Tuning a nanobody against the repressor SmtB

This nanobody covers a patch of the bacterial HTH-type transcriptional repressor SmtB made up of a loop bearing a proline and two arginines, neighbouring helical turns, and a strand with two aromatic side chains. All structures and binding effects described here come from computation, and none has been measured.

Target sequence: MNINIDVESSSLAMAALASPVRLQILLWLLDPRAHFPRQRDGDLVDDGVCVGFITEKVGLSQPTVSSHMKKMSEAGLVTGKRIGNWMFYKPDRTRLEDLGLKLTCASQTDPEASNAGQLATETVS

Starting nanobody: EVQLVESGGGLVQPGGSLRLSCAASGVTSSDYDMGWFRQAPGKGREFVATHSNSGRSSRTNYADSVKGRFTISRDNAGNSVYLQMNSLRAEDTAVYYCLFLEYKGSDGNNPYWYWGQGTQVTVSS

The two are predicted to dock like this:
Amino acid sequence: MNINIDVESSSLAMAALASPVRLQILLWLLDPRAHFPRQRDGDLVDDGVCVGFITEKVGLSQPTVSSHMKKMSEAGLVTGKRIGNWMFYKPDRTRLEDLGLKLTCASQTDPEASNAGQLATETVS
Amino acid sequence: EVQLVESGGGLVQPGGSLRLSCAASGVTSSDYDMGWFRQAPGKGREFVATHSNSGRSSRTNYADSVKGRFTISRDNAGNSVYLQMNSLRAEDTAVYYCLFLEYKGSDGNNPYWYWGQGTQVTVSS
Repeated sequence: MNINIDVESSSLAMAALASPVRLQILLWLLDPRAHFPRQRDGDLVDDGVCVGFITEKVGLSQPTVSSHMKKMSEAGLVTGKRIGNWMFYKPDRTRLEDLGLKLTCASQTDPEASNAGQLATETVS
Repeated sequence: EVQLVESGGGLVQPGGSLRLSCAASGVTSSDYDMGWFRQAPGKGREFVATHSNSGRSSRTNYADSVKGRFTISRDNAGNSVYLQMNSLRAEDTAVYYCLFLEYKGSDGNNPYWYWGQGTQVTVSS
């Protein structure tokens, strides 16, 4: 089985998550109904979490939170959506799932594959 | 200015029940939501439940970890909210904070957030 990871884009995603604050925000966005009250505009899951709600939960200044959200957005980990005058952020679940699956597959390569040819064995259960 | 007074916390055995109360005073708007967050030692504040009378009918929302065990209700006349907590578990041990979201003016996406001082709930045998 060949490892197919885009090293450049994956490195950017990992660098964006190398911050406890950004990782914590992402984890909240992945399970937003557990961590945020209902919003009046925009559904927490379908539209994402308003930057104001993220700011209140993190307890940092809004410019600091906006900077964190920009870094995650530039790395493709979240997408921003404007509803009225406010930005709403939701995680890119497909991007996260793809990266996680590719890393898992890479960790499970069969080191006993033959020198003359490769008879790959599925190691993912 | 809105002020919140929580009561009803205490020490209870696993499987037991408690009823938290939060009374709001200084309320000048009829457009508000009330609810509860909690904070376990060494952790951030976590959503528990909200009660909203926005729009047509009242709506409640619960964190998955408390669904079926906790019930939020509201005294429409007294600006009070209650949290009935049944089948309590050790992981419910936390300081419980009353939340008041006040919607003033034309910007319903940027409420004023008011927090109570908290009431301790300890679930221990």

Numbering is sequential along each chain and follows no antibody scheme. At the start, the binder's framework residues F37 and F47 join T50, L101 and W113 around target P37. Target R40 forms salt bridges with D31 and D33 in CDR1 and rests against Y103 in CDR3. Further along CDR3, the binder meets target D41, F53, E56 and W86. Each candidate is made from, and compared with, the best design so far, called the reference.

Candidate 1 carries D31N and K104R, and it ranks far lower than the start. Binder D31 pairs with target R40, while K104 has no stable partner. Asparagine keeps the shape of aspartate without its charge, so a lost salt bridge is the likely cause, though the candidate cannot be placed reliably on the target.

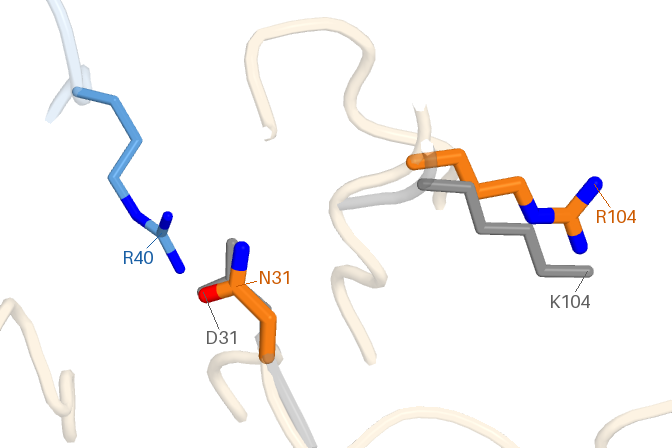
D31N and K104R overlaid on the reference pose near target R40, with old side chains in gray, new ones in orange and target residues in blue. These views use one predicted model apiece and draw its polar contacts as dashes; a bond that most other predictions lack is treated as absent in the text.

Candidate 2, Y32N with Y103P, is predicted to bind much more weakly, and its pose is uncertain. In the reference, binder Y32 only grazes target R40, whereas Y103 lies against it. Proline removes that aromatic surface and restricts the CDR3 backbone, making it the stronger suspect.

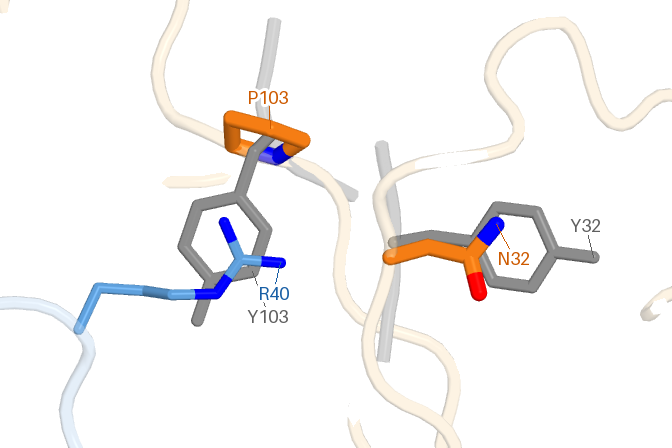
Y103P and Y32N overlaid on the reference pose, with target R40.

In candidate 3, D33Y and S52G are predicted to destabilize the complex greatly. Binder S52 hardly reaches target R40, but D33 forms a salt bridge with it. No dependable pose emerges, so it is only an inference that replacing the small acid with a bulky neutral ring does the damage.

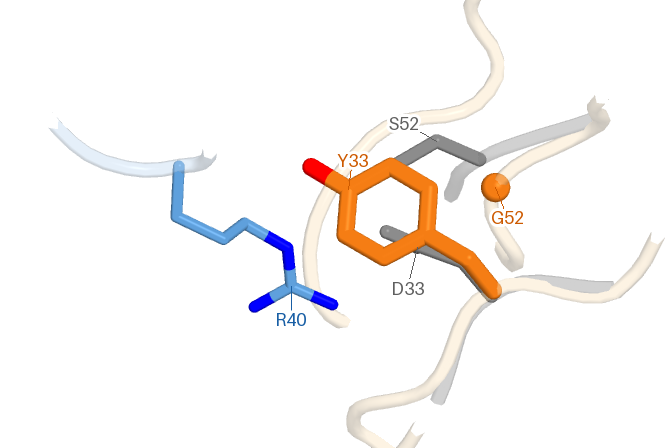
D33Y and S52G overlaid on the reference pose, with target R40.

Candidate 4 combines D33Y with P111F and ranks far lower, again without a clear binding mode. It gives up the same acid, and also replaces the binder proline that sits against target F53 with a larger side chain. The shared mutation casts suspicion on D33Y, although neither candidate isolates it.

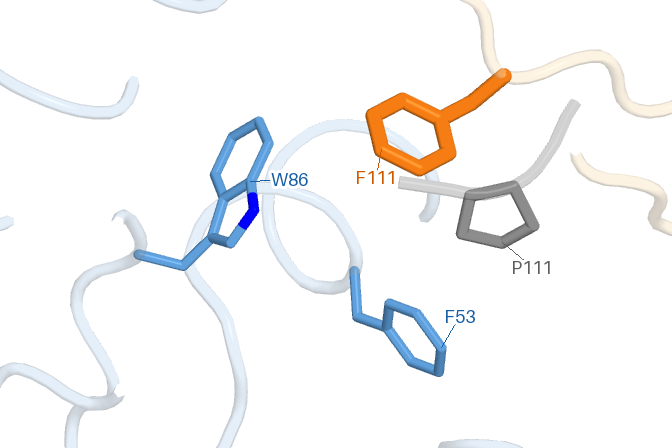
P111F overlaid on the reference pose, with target F53 and W86.

With Y32F and N109H in candidate 5, the modelled interaction gets weaker. Binder N109 hydrogen-bonds to target D41 and nestles against target W86, and a histidine ring may fit that spot less well than a small amide. Y32F removes a hydroxyl at the edge of the interface. The pose is too uncertain to show which matters.

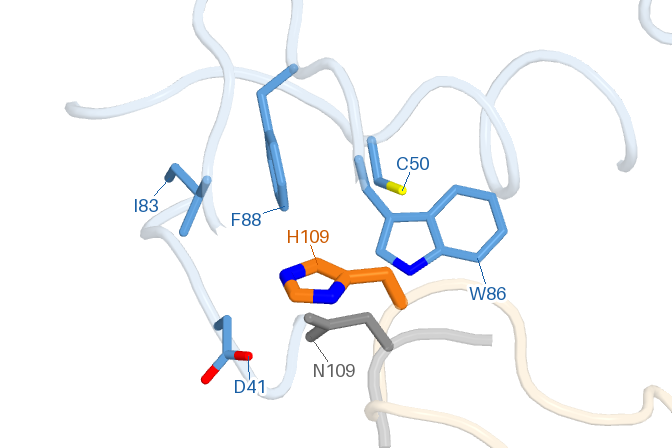
N109H among target D41, C50, I83, W86 and F88.

Candidate 6 introduces R59T and G108Y and is predicted to bind much more tightly. In CDR2, R59 holds a positive charge close to target R38, while the short, neutral threonine only brushes it. In CDR3, a glycine that scarcely meets target R40 becomes a tyrosine lying against both R40 and D41. Binder F37 also gains contact with target H35, and binder N109 shifts its packing from target D41 to F88. Less repulsion and more buried surface could both contribute, and both mutations enter the new reference.

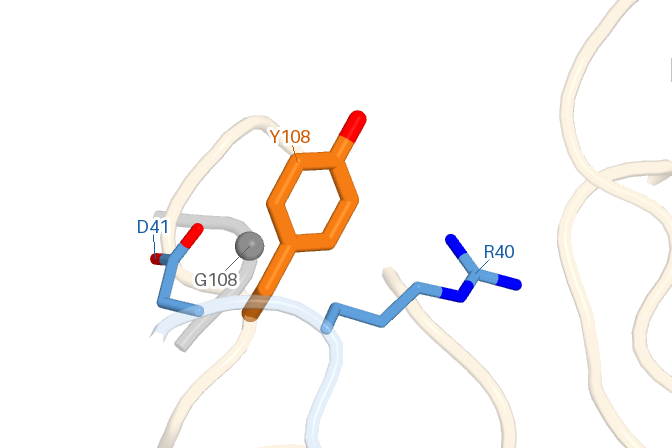
G108Y beside target R40 and D41.

Candidate 7, with Y103H and W113F, ranks far below this reference. Binder W113 spans target P37, F53 and E56, and binder Y103 flanks target R40. Both replacements are aromatic but smaller, which suggests that ring size matters at one or both sites. There is no trustworthy pose to check this against.

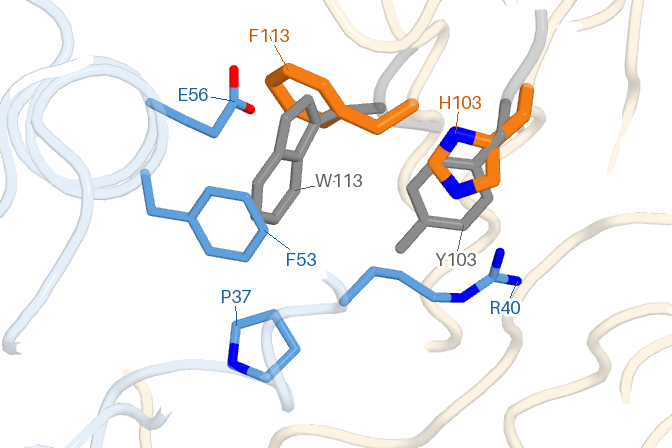
W113F and Y103H overlaid on the reference pose, with target P37, R40, F53 and E56.

Y32R and Y108E, in candidate 8, are predicted to destabilize the complex. Binder residue 32 stays marginal to target R40. E108 makes a new salt bridge with that arginine but loses the tyrosine's packing on target D41, while binder N109 trades packing on target C50 for D41. The extra salt bridge may be offset by placing an acid near D41, or by the added positive charge in CDR1.

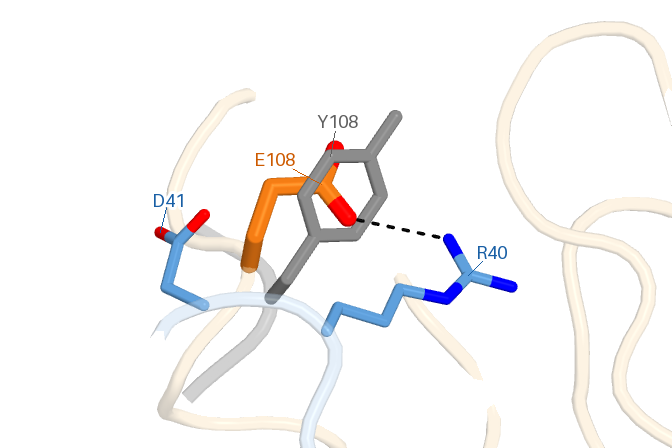
Y108E beside target R40 and D41.

Candidate 9 has L101I and S106G, and the modelled interaction gets stronger. Isoleucine contacts target P37 as leucine does, and binder residue 106 has no lasting contact in either form. The differences appear elsewhere: binder T50 gains packing on target P37, binder N61 meets target R38, and binder Y108 hydrogen-bonds to target R40, while the bond from binder W115 to target E56 disappears. The altered branching or the flexible glycine may let CDR3 settle differently. This becomes the reference.

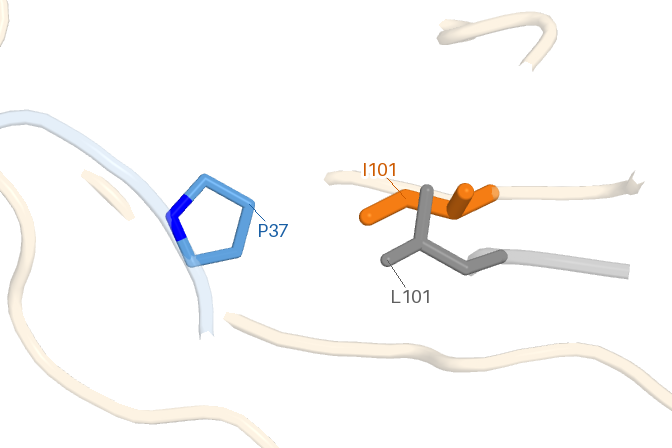
L101I beside target P37.

Candidate 11 and its neighbours aside, numbering can mislead here, since both chains have a residue 53; mutations always refer to the binder. Candidate 10 pairs N53I with W113Q and is predicted to bind far more weakly. N53 in CDR2 only skims target R40, whereas W113 now touches target P37, F53, E56 and K57 and has a backbone hydrogen bond with E56. Glutamine probably cannot replace so broad a ring, although the candidate's placement is unresolved.

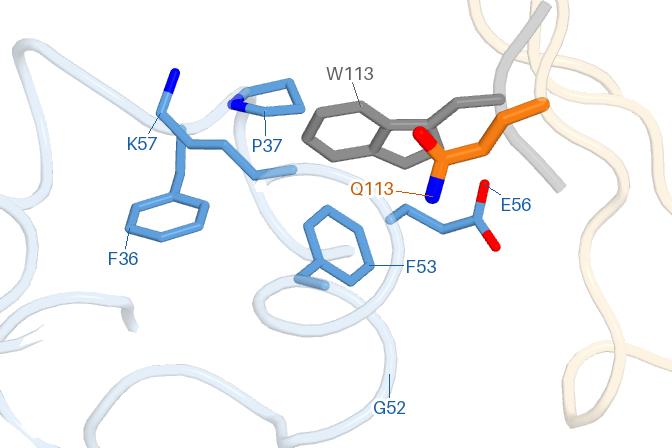
W113Q overlaid on the reference pose, with target F36, P37, G52, F53, E56 and K57.

In candidate 11, S52D and Y112K are predicted to stabilize the complex. The CDR2 serine makes little contact, but aspartate there forms a salt bridge with target R38. Binder residue 112 remains at the fringe of target E56, though lysine could add some longer-range attraction. The salt bridge is the more plausible explanation, and both mutations are carried into the reference.

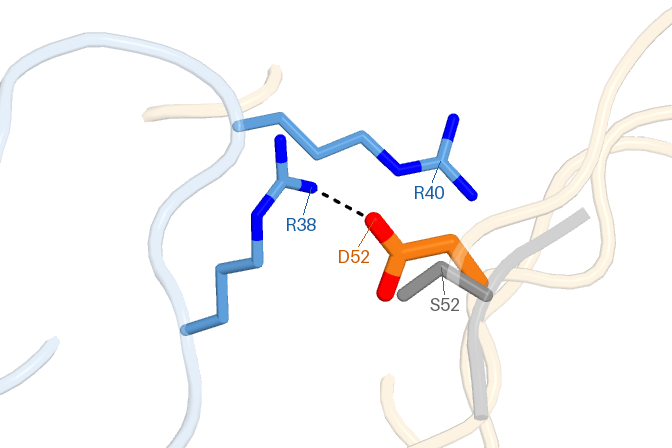
S52D with target R38 and R40.

Candidate 12, D52R with W113T, ranks much lower and has no reliable pose. It puts a positive charge where the binder's acid pairs with target R38, and removes the indole that covers target P37 and F53. Either change could account for the drop.

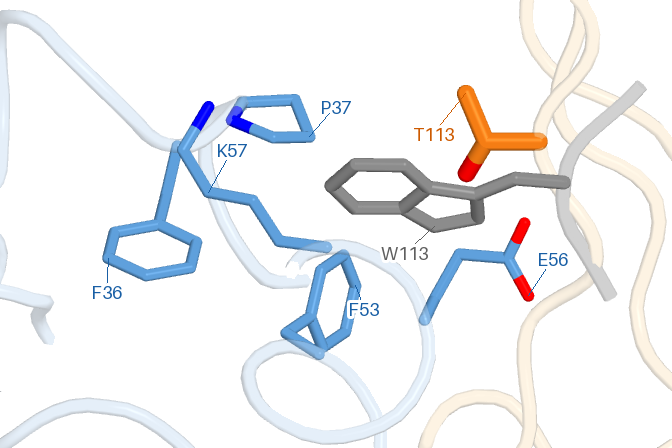
W113T with target F36, P37, F53, E56 and K57.

For candidate 13, Y103L and Y108F, the modelled interaction is much weaker. Both new side chains still lie against target R40, and F108 keeps contact with target D41, but the hydrogen bond from residue 108 to R40 is gone. Binder R56 also ends up near target R38 and R40, bringing like charges together. Nonpolar contact alone seems a poor substitute for this pair of tyrosines, which offer an arginine both flat rings and polar hydroxyls.

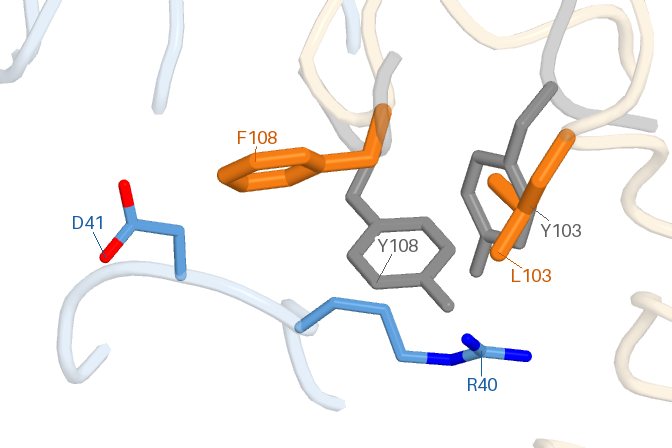
Y108F and Y103L with target R40 and D41.

Candidate 14 makes the CDR3 mutations L99F and N109Q, which are predicted to destabilize the complex severely. Binder L99 only just reaches target P37, while N109 bonds to target D41 and fits against target C50, W86 and F88. Both replacements are larger, so crowding or a misplaced amide is a reasonable guess in the absence of a convincing pose.

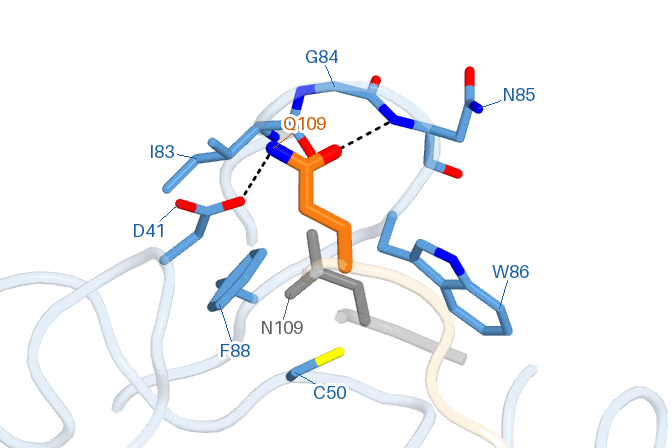
N109Q among target residues including D41, C50, W86 and F88.

With D107G and P111N, candidate 15 is predicted to bind much more weakly. Glycine loses the hydrogen bond to target W86 and merely grazes target N85. Asparagine keeps the proline's contact with target F53 but not with G52. Binder Y108 also loses its bond to target R40, and binder N109 its contact with target F88, as though this stretch of CDR3 has loosened.

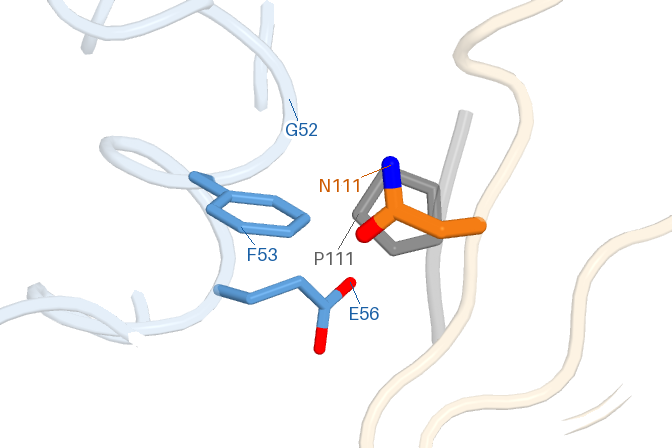
P111N with target G52, F53 and E56.

Candidate 16, D107N with P111S, ranks about level with the reference, which is retained. N107 keeps the hydrogen bond to target W86 and also rests against its ring, while serine makes only glancing contact with target F53 and E56. Binder Y108 loses its bond to target R40 and its packing on D41; binder N109 leaves target F88 but gains packing on D41 and a bond to its backbone. Comparison with candidate 15 suggests that hydrogen bonding at 107 matters more than charge, and that the proline is replaceable in this setting.

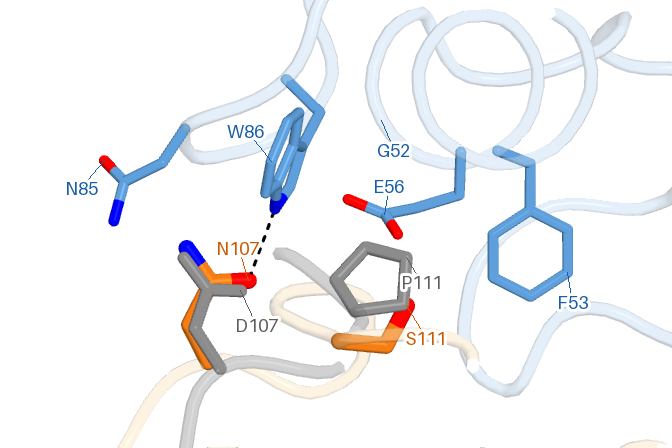
P111S and D107N with target G52, F53, E56, N85 and W86.

Candidate 17 carries D33G and D52G, and the modelled interaction weakens sharply, leaving no well-defined pose. These binder acids pair with target R40 and R38 respectively. Losing both salt bridges is the likely reason, perhaps compounded by the flexibility of two glycines.

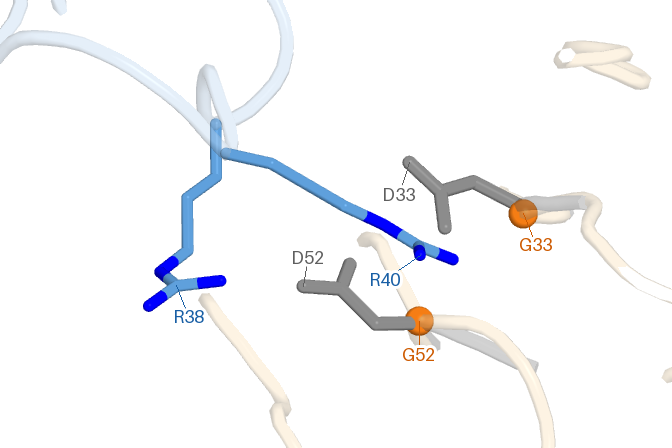
D52G and D33G overlaid on the reference pose, with target R38 and R40.

The best design overall is candidate 11, which carries S52D, R59T, L101I, S106G, G108Y and Y112K. It ranks far higher than the start, and its interface is predicted with confidence.

Final nanobody: EVQLVESGGGLVQPGGSLRLSCAASGVTSSDYDMGWFRQAPGKGREFVATHDNSGRSSTTNYADSVKGRFTISRDNAGNSVYLQMNSLRAEDTAVYYCLFIEYKGGDYNNPKWYWGQGTQVTVSS

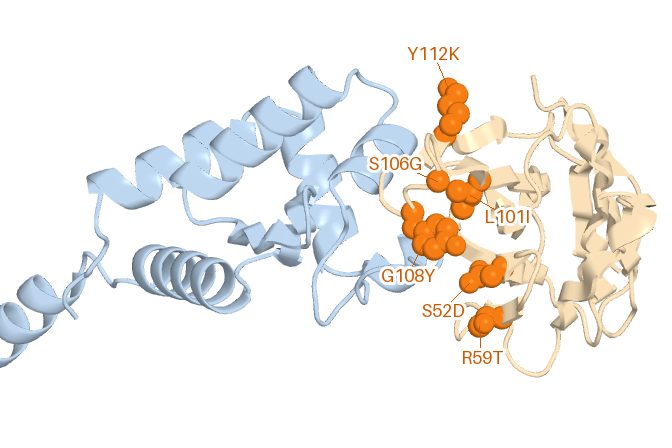
The whole final complex, with the target in pale blue, the binder in pale orange and side chains that differ from the start as orange spheres.

Because the mutations come in pairs, preferences at single positions remain inferences. The predictions favor a binder that meets the target's two loop arginines with short acids: D31 and D33 for R40, and D52 for R38, with a neutral residue at binder position 59. They also favor tyrosines at binder positions 103 and 108 against target R40. Target P37 suits a hydrophobic surround of binder F37, F47, I101 and W113, with the full tryptophan ring extending to the helix at target F53. Near target D41 and W86, the preference is for compact polar groups, namely asparagine at binder position 109 and aspartate or asparagine at 107.

The changes to avoid, according to the same predictions, are removing those arginine-facing acids, placing positive charge near target R38 or R40, shrinking binder W113, enlarging binder N109, and replacing the two tyrosines, even when the replacement offers another salt bridge.